Editing a nanobody against the helicase HrpB

The target is the bacterial ATP-dependent helicase HrpB, or possibly one domain of it: MPSGSRVRVDYADPAAPVLAVKLQETFGWADAPRVAGGRVPVLLHLLSPAGRPVAVTADLASFWRTGYPQVRAELRGRYPRHPWPEDPTTAEPTRRAAPRRR

The starting binder is a nanobody, numbered sequentially along its chain: QVQLQESGGGLVQPGGSLRLSCAASGTTVEEDYFGWYRQAPGKERELVASITPLGFTNYAESVEGRFTISRDNVKNTLYLQMNSLKPEDTAMYYCRDFESKSWGQGTQVTVSS

A model of the two together, with the target as the first chain:
Amino acid sequence: MPSGSRVRVDYADPAAPVLAVKLQETFGWADAPRVAGGRVPVLLHLLSPAGRPVAVTADLASFWRTGYPQVRAELRGRYPRHPWPEDPTTAEPTRRAAPRRR
Amino acid sequence: QVQLQESGGGLVQPGGSLRLSCAASGTTVEEDYFGWYRQAPGKERELVASITPLGFTNYAESVEGRFTISRDNVKNTLYLQMNSLKPEDTAMYYCRDFESKSWGQGTQVTVSS
């Protein structure tokens, strides 16, 4: 992702850049975004709505197949107002999707 | 002051199994998130498995179903169980504490007939 406003790459280790992002903001991604011609691998730190790590992966497609179902099953009860689609690769990204009843 | 010490590597035939260990100090395997990387000759290191404090695990596609990451919170040790080993799994294996960005020294795994 070349310039997403909700995405910051941490270059504190320039040989191993980290992209920390809330999981719901990655919905719709089939793979990690390509940057600078795709030459630098980016390690994803996927976060809960509260900002805690729920996955660390360099292979987002594999995470969607095998890791995300575990995370969804465990966390959707804690965060019922956030979206937890069964197929996140076709879902729209959200930062916060809780319907507000008022 | 995080220190990570890998062990358990060796020479094994295709189809064999090994269990790698990573003894940690200066951190707790229960509270931080950890991973196993490997680096084959002439290749870049790759993350093969990770585990988070809540116990969520993730695996690279190339090792899924064959490798299992786990931890023993009493011994403060991270493990990688490697089954159905293939020559392509030959590499130096490293554990890493993602929070402190610390690496271990590595343990060699060689899968060869």

Every structure and every effect on binding described here comes from computation, not experiment.

Mutant 1. With phenylalanine 56 to methionine in CDR2, the binder is predicted to bind the target worse. Its Phe56 lies against the target's strand residue Val54 and helix residues Gln70, Val71, Glu74 and Leu75. With methionine, no reliable complex emerges. Both side chains are hydrophobic, so the flat, rigid ring probably matters. The starting design remains the running best.

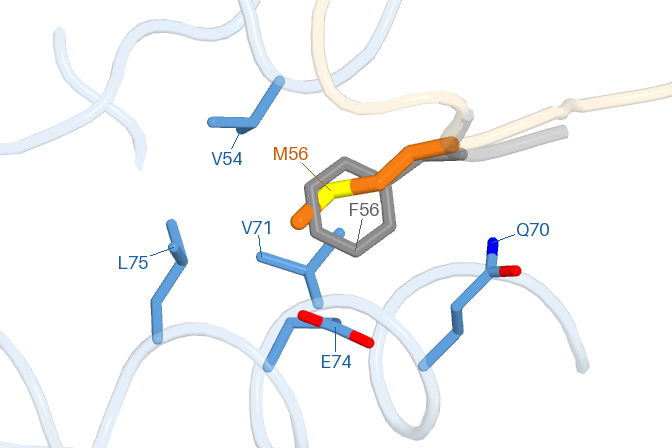
Phenylalanine 56 to methionine beside target Val54, Gln70, Val71, Glu74 and Leu75, with the old side chain gray, the new one orange and target residues blue. Each close-up shows one of several predicted models, with close polar atoms joined by dashes; the discussion ignores those that don't recur across predictions.

Mutant 2. Changing arginine 96 to methionine, in CDR3, leaves the binder about as potent in the prediction. Arg96 forms a salt bridge with the target's Asp13, while the uncharged methionine finds no lasting partner. That bridge seems to contribute little, as is common when water competes for the charges. We keep arginine.

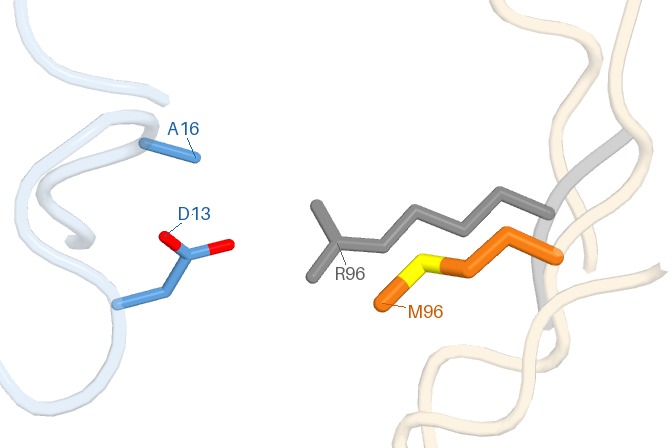
Arginine 96 to methionine, with target Asp13 and Ala16.

Mutant 3. Modeling suggests that with tyrosine 59 to glutamine, in CDR2, the binder roughly retains its affinity. Either residue hydrogen-bonds to the target's Ser62 through its own backbone, which likely explains why the side chain can change. Tyrosine stays.

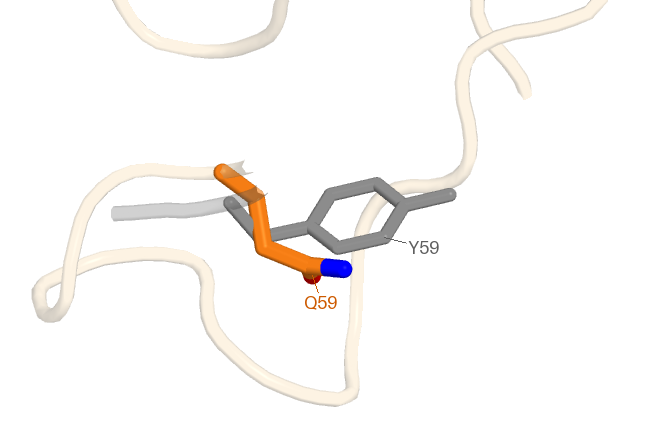
Tyrosine 59 to glutamine, with no target residue near enough to draw.

Mutant 4. Threonine 52 to serine, also in CDR2, makes predicted binding weaker. Thr52 rests on Val54 and Ala55 of the target's strand, whereas the serine version cannot be placed on the target with confidence. Serine keeps the hydroxyl but lacks the methyl group, so that small nonpolar surface may be what seats the loop. We keep threonine.

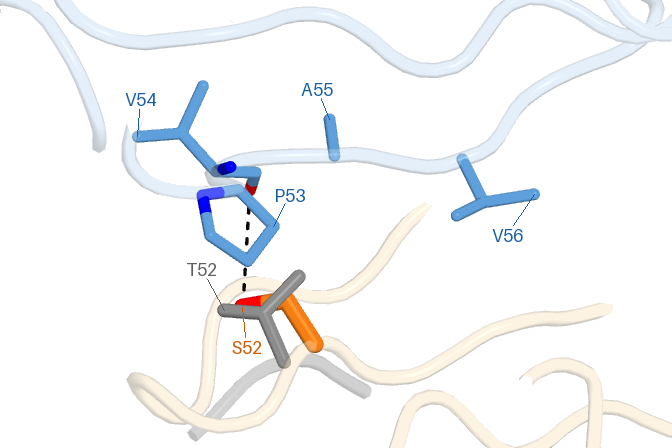
Threonine 52 to serine, with target Pro53, Val54, Ala55 and Val56.

Mutant 5. The computed effect of serine 50 to glycine on affinity is detrimental. Ser50, in CDR2, sits against the target's Val56 and hydrogen-bonds to its backbone. Glycine gives no dependable binding arrangement. It has neither a hydroxyl nor any side chain to pack, and it loosens the chain, any of which could be responsible. Serine stays.

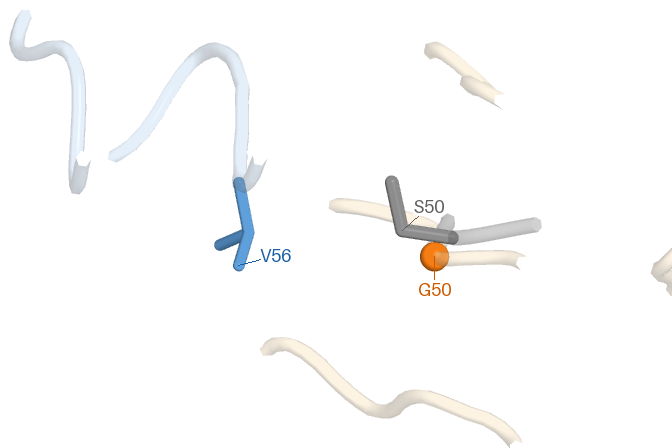
Serine 50 to glycine, with target Val56.

Mutant 6. With asparagine 58 to serine in CDR2, the binder is expected to bind about the same. Asn58 leans on Phe63 in the target's helix; the shorter serine only grazes that residue, along with Ala55, Val56 and Thr57. Meanwhile, the binder's framework Glu64 gains a hydrogen bond to target Ser62. The loss and gain may cancel, and the running best is unchanged.

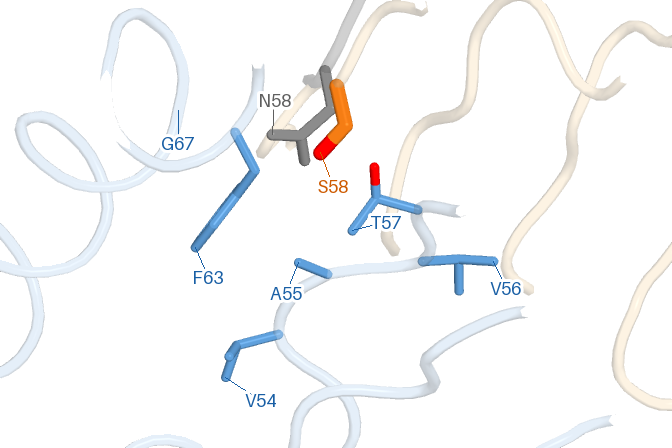
Asparagine 58 to serine, with target Val54 through Thr57, Phe63 and Gly67.

Mutant 7. Proline 53 to serine, in CDR2, renders the binder more potent in the prediction. The proline has no persistent contact, and the serine merely brushes the target's Arg52. But look at its neighbors: the binder's Thr52 gains a hydrogen bond to the backbone of the target's own Pro53, and the binder's Leu54 settles against Arg52. Removing proline's constraint probably lets the loop fit more closely. This becomes the running best.

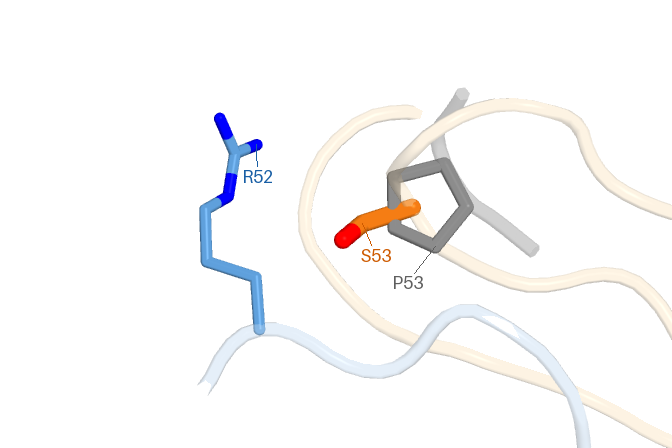
Proline 53 to serine in the binder, with target Arg52.

Mutant 8. Modeling suggests that with tyrosine 33 to glutamine, in CDR1, the binder gains affinity. Tyr33 hydrogen-bonds to the target's His45 and presses against His45, Pro53 and Val56. Glutamine keeps only Pro53 and Val56. The binder's Leu47 also loses its packing with target Val56, and its Asn58 with target Phe63. These losses do not explain a gain, though a slimmer side chain might relieve crowding. Gln33 joins Ser53 in the running best.

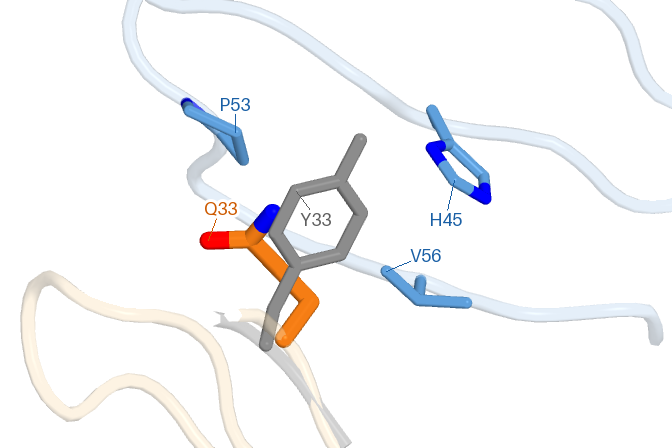
Tyrosine 33 to glutamine, with target His45, Pro53 and Val56.

Mutant 9. Tyrosine 59 to valine makes little difference to predicted binding. The backbone hydrogen bond to target Ser62 survives again, and the binder's Asn58 recovers its contact with target Phe63. Aromatic, polar and branched side chains all serve here, as we would expect for a main-chain contact. Tyrosine stays.

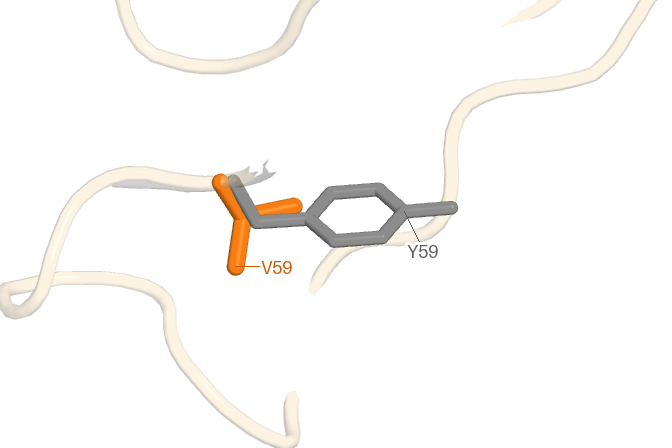
Tyrosine 59 to valine, with no target residue within drawing range.

Mutant 10. From lysine 101 to aspartate, in CDR3, essentially no effect on affinity is expected. Lys101 pairs with the target's Asp10 and lies against Ala12, while aspartate holds no contact. Even reversing the charge is tolerated, so this salt bridge, like that of Arg96, appears dispensable. We keep lysine.

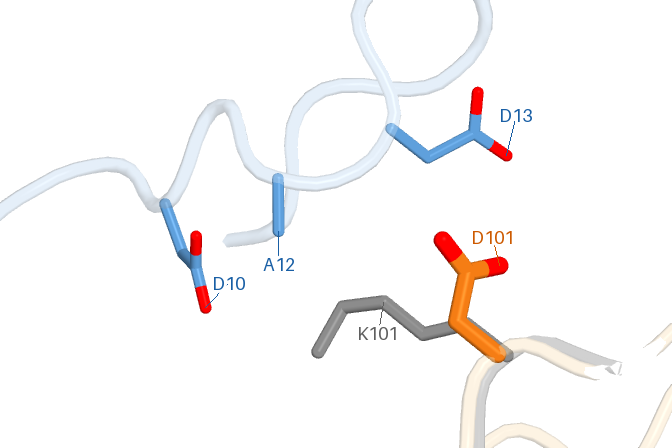
Lysine 101 to aspartate, with target Asp10, Ala12 and Asp13.

Mutant 11. With asparagine 58 to tyrosine in place, the binder is predicted to bind worse. In the running best, Asn58 only skims the target's Val54, Ala55, Val56, Phe63 and Gly67. Tyrosine makes a firmer contact, with target Thr57, but a large, rigid ring may fit poorly where strand and helix meet. We set it aside.

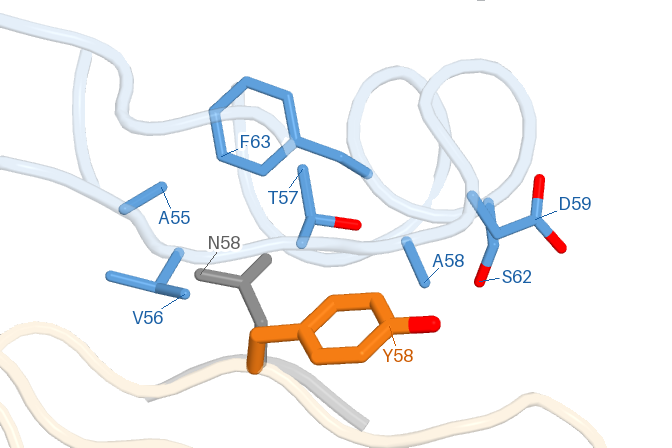
Asparagine 58 to tyrosine, with target Ala55 through Asp59, Ser62 and Phe63.

Mutant 12. Phenylalanine 56 to glutamate renders the binder far less potent in the prediction. Here Phe56 covers the target's Val54, Val71 and Glu74, and with glutamate no convincing complex forms. The edit would remove the ring and put a negative charge against two valines and beside another glutamate. That could explain why it costs more than methionine did. Phenylalanine stays.

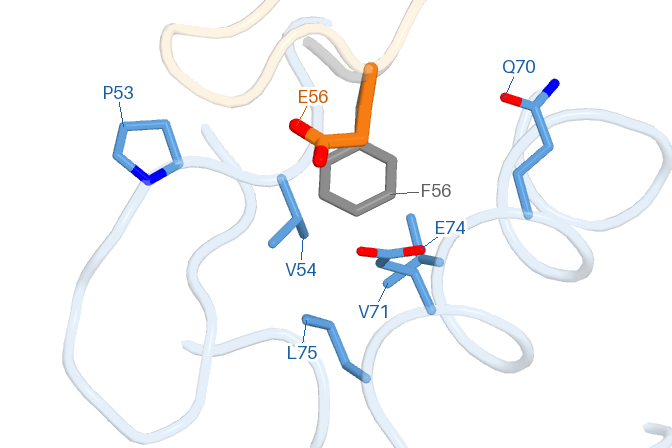
Phenylalanine 56 to glutamate, overlaid on the earlier design's pose, with target Pro53, Val54, Gln70, Val71, Glu74 and Leu75.

Mutant 13. Modeling suggests that with asparagine 58 to methionine, the binder keeps about the same affinity. Asparagine's glancing contacts give way to real packing against the target's Thr57, Ser62 and Phe63. Methionine can perhaps bend where tyrosine cannot, yet its added contact brings no net benefit. The running best stands.

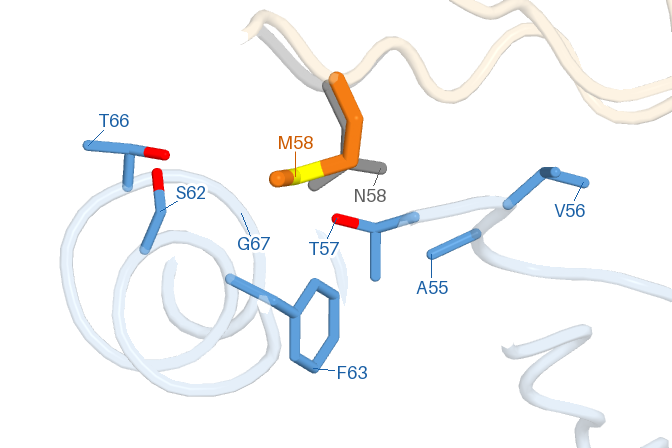
Asparagine 58 to methionine, with target Ala55, Val56, Thr57, Ser62, Phe63, Thr66 and Gly67.

Mutant 14. Serine 50 to isoleucine makes predicted binding much weaker. In place of serine's close fit and hydrogen bond at target Val56, we get no trustworthy placement of the binder. Isoleucine has no hydroxyl, and its branched bulk could hold the target's strand away. Taken with glycine, this points to a site that needs something both small and polar. Serine stays.

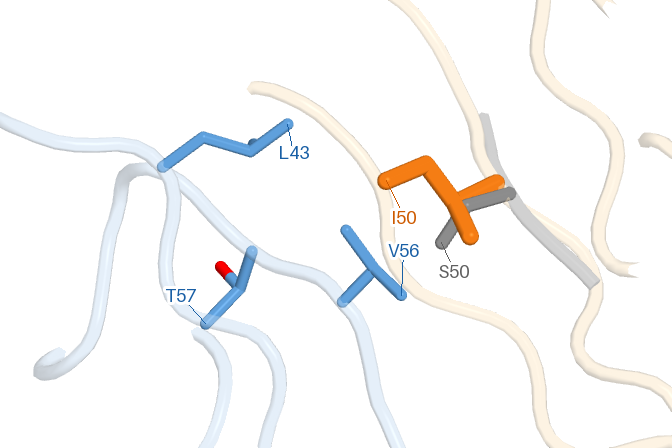
Serine 50 to isoleucine, with target Leu43, Val56 and Thr57.

Mutant 15. The computed effect of asparagine 58 to alanine on affinity is beneficial. Like asparagine, alanine makes only light contact, in its case with the target's Val56, Thr57 and Phe63. Elsewhere in the binder, Leu47 returns to target Val56 and Glu64 hydrogen-bonds to target Ser62, while Lys101 leaves target Ala12. A small nonpolar group may let the surfaces settle without burying polar atoms. Size alone is unlikely to explain it, since serine was neutral, albeit in the starting design. Ala58 enters the running best.

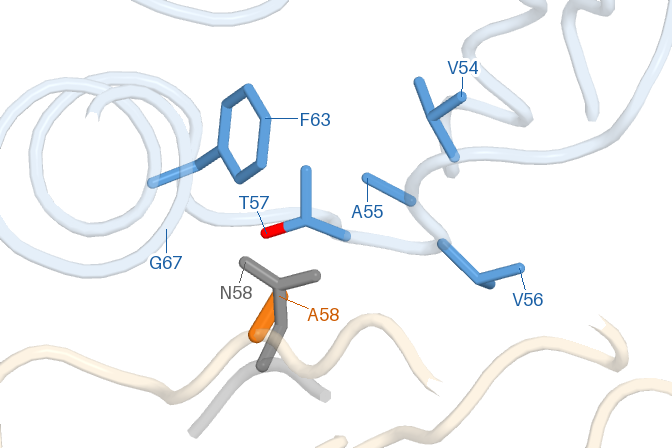
Asparagine 58 to alanine, with target Val54 through Thr57, Phe63 and Gly67.

Mutant 16. With glutamate 30 to serine in CDR1, the binder is expected to bind much as before. Neither residue stays in touch with the target, so removing this charge presumably changes little at the interface. We keep glutamate.

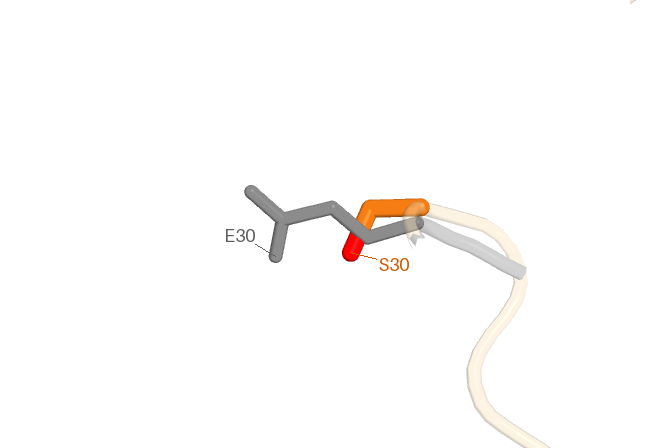
Glutamate 30 to serine, with no target residue close enough to show.

Mutant 17. Lysine 101 to aspartate, now alongside Ala58, renders the binder neither clearly more nor less potent in the prediction. Lys101 by now hardly reaches the target's Asp10, and aspartate has no stable contact. The binder's Leu47 slips off target Val56, apparently at little cost. This position again looks peripheral, and lysine stays.

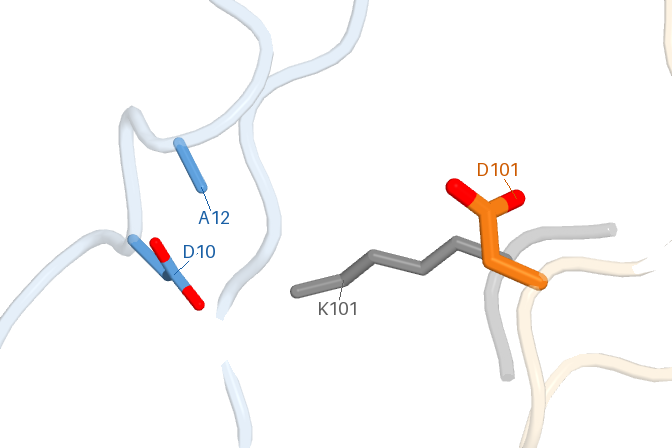
Lysine 101 to aspartate, with target Asp10 and Ala12.

Mutant 18. Modeling suggests that with phenylalanine 56 to tryptophan, the binder loses affinity. Tryptophan keeps the contacts with target Val54, Gln70, Val71 and Glu74, but misses Leu75. The binder's Leu54 gains contact with target Pro53, while its Leu47 loses target Val56. Being aromatic seems insufficient: the larger ring probably fits this patch less well. We keep phenylalanine.

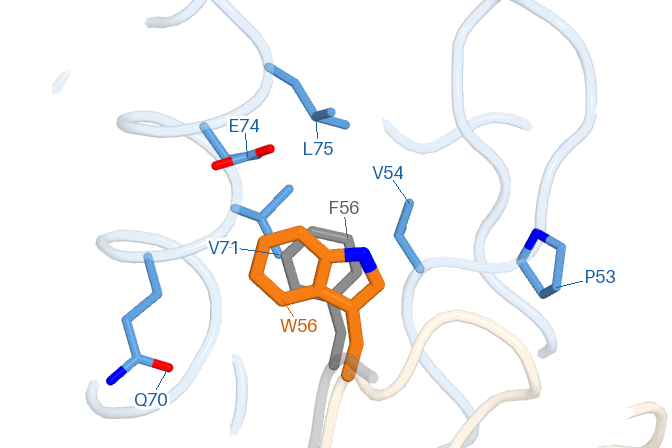
Phenylalanine 56 to tryptophan, with target Pro53, Val54, Gln70, Val71, Glu74 and Leu75.

The best design overall is therefore mutant 15, which combines proline 53 to serine, tyrosine 33 to glutamine and asparagine 58 to alanine. It is predicted to bind far better than the start, with moderate confidence in the modelled interface.

Its sequence is: QVQLQESGGGLVQPGGSLRLSCAASGTTVEEDQFGWYRQAPGKERELVASITSLGFTAYAESVEGRFTISRDNVKNTLYLQMNSLKPEDTAMYYCRDFESKSWGQGTQVTVSS

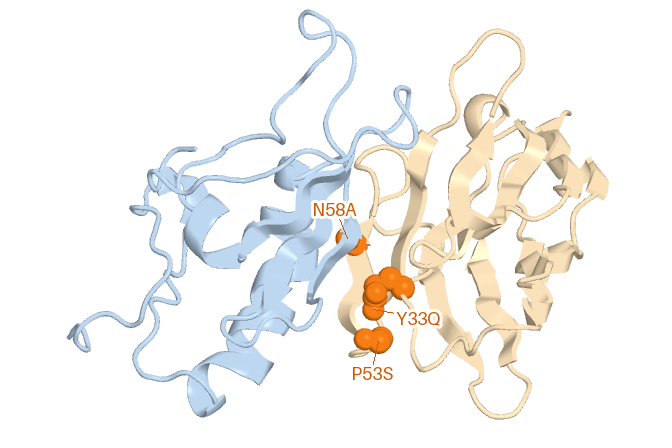
The whole final complex, with the target pale blue, the binder pale orange and the side chains that differ from the start as orange spheres.

So what does this target want? The predictions favor a close fit of CDR2 along the target's Val54 to Thr57 strand and the adjoining helix. Three binder positions tolerate none of the replacements tried: a small, polar Ser50 at Val56, a Thr52 with its methyl group by Val54 and Ala55, and Phe56 spanning strand and helix. Around them, the predictions prefer serine to proline at 53, glutamine to tyrosine at 33, and a small nonpolar alanine at 58.

The binder's Leu47 and Phe98 add hydrophobic contact around target Val56, and its Glu64 pairs with target Arg65, though none of these is tested directly. Position 59 works through its backbone, and the charges at 30, 96 and 101 appear to matter little. By these predictions, we should avoid glycine or branched bulk at 50, trimming Thr52, a large ring at 58, and a flexible, oversized or, above all, acidic side chain at 56.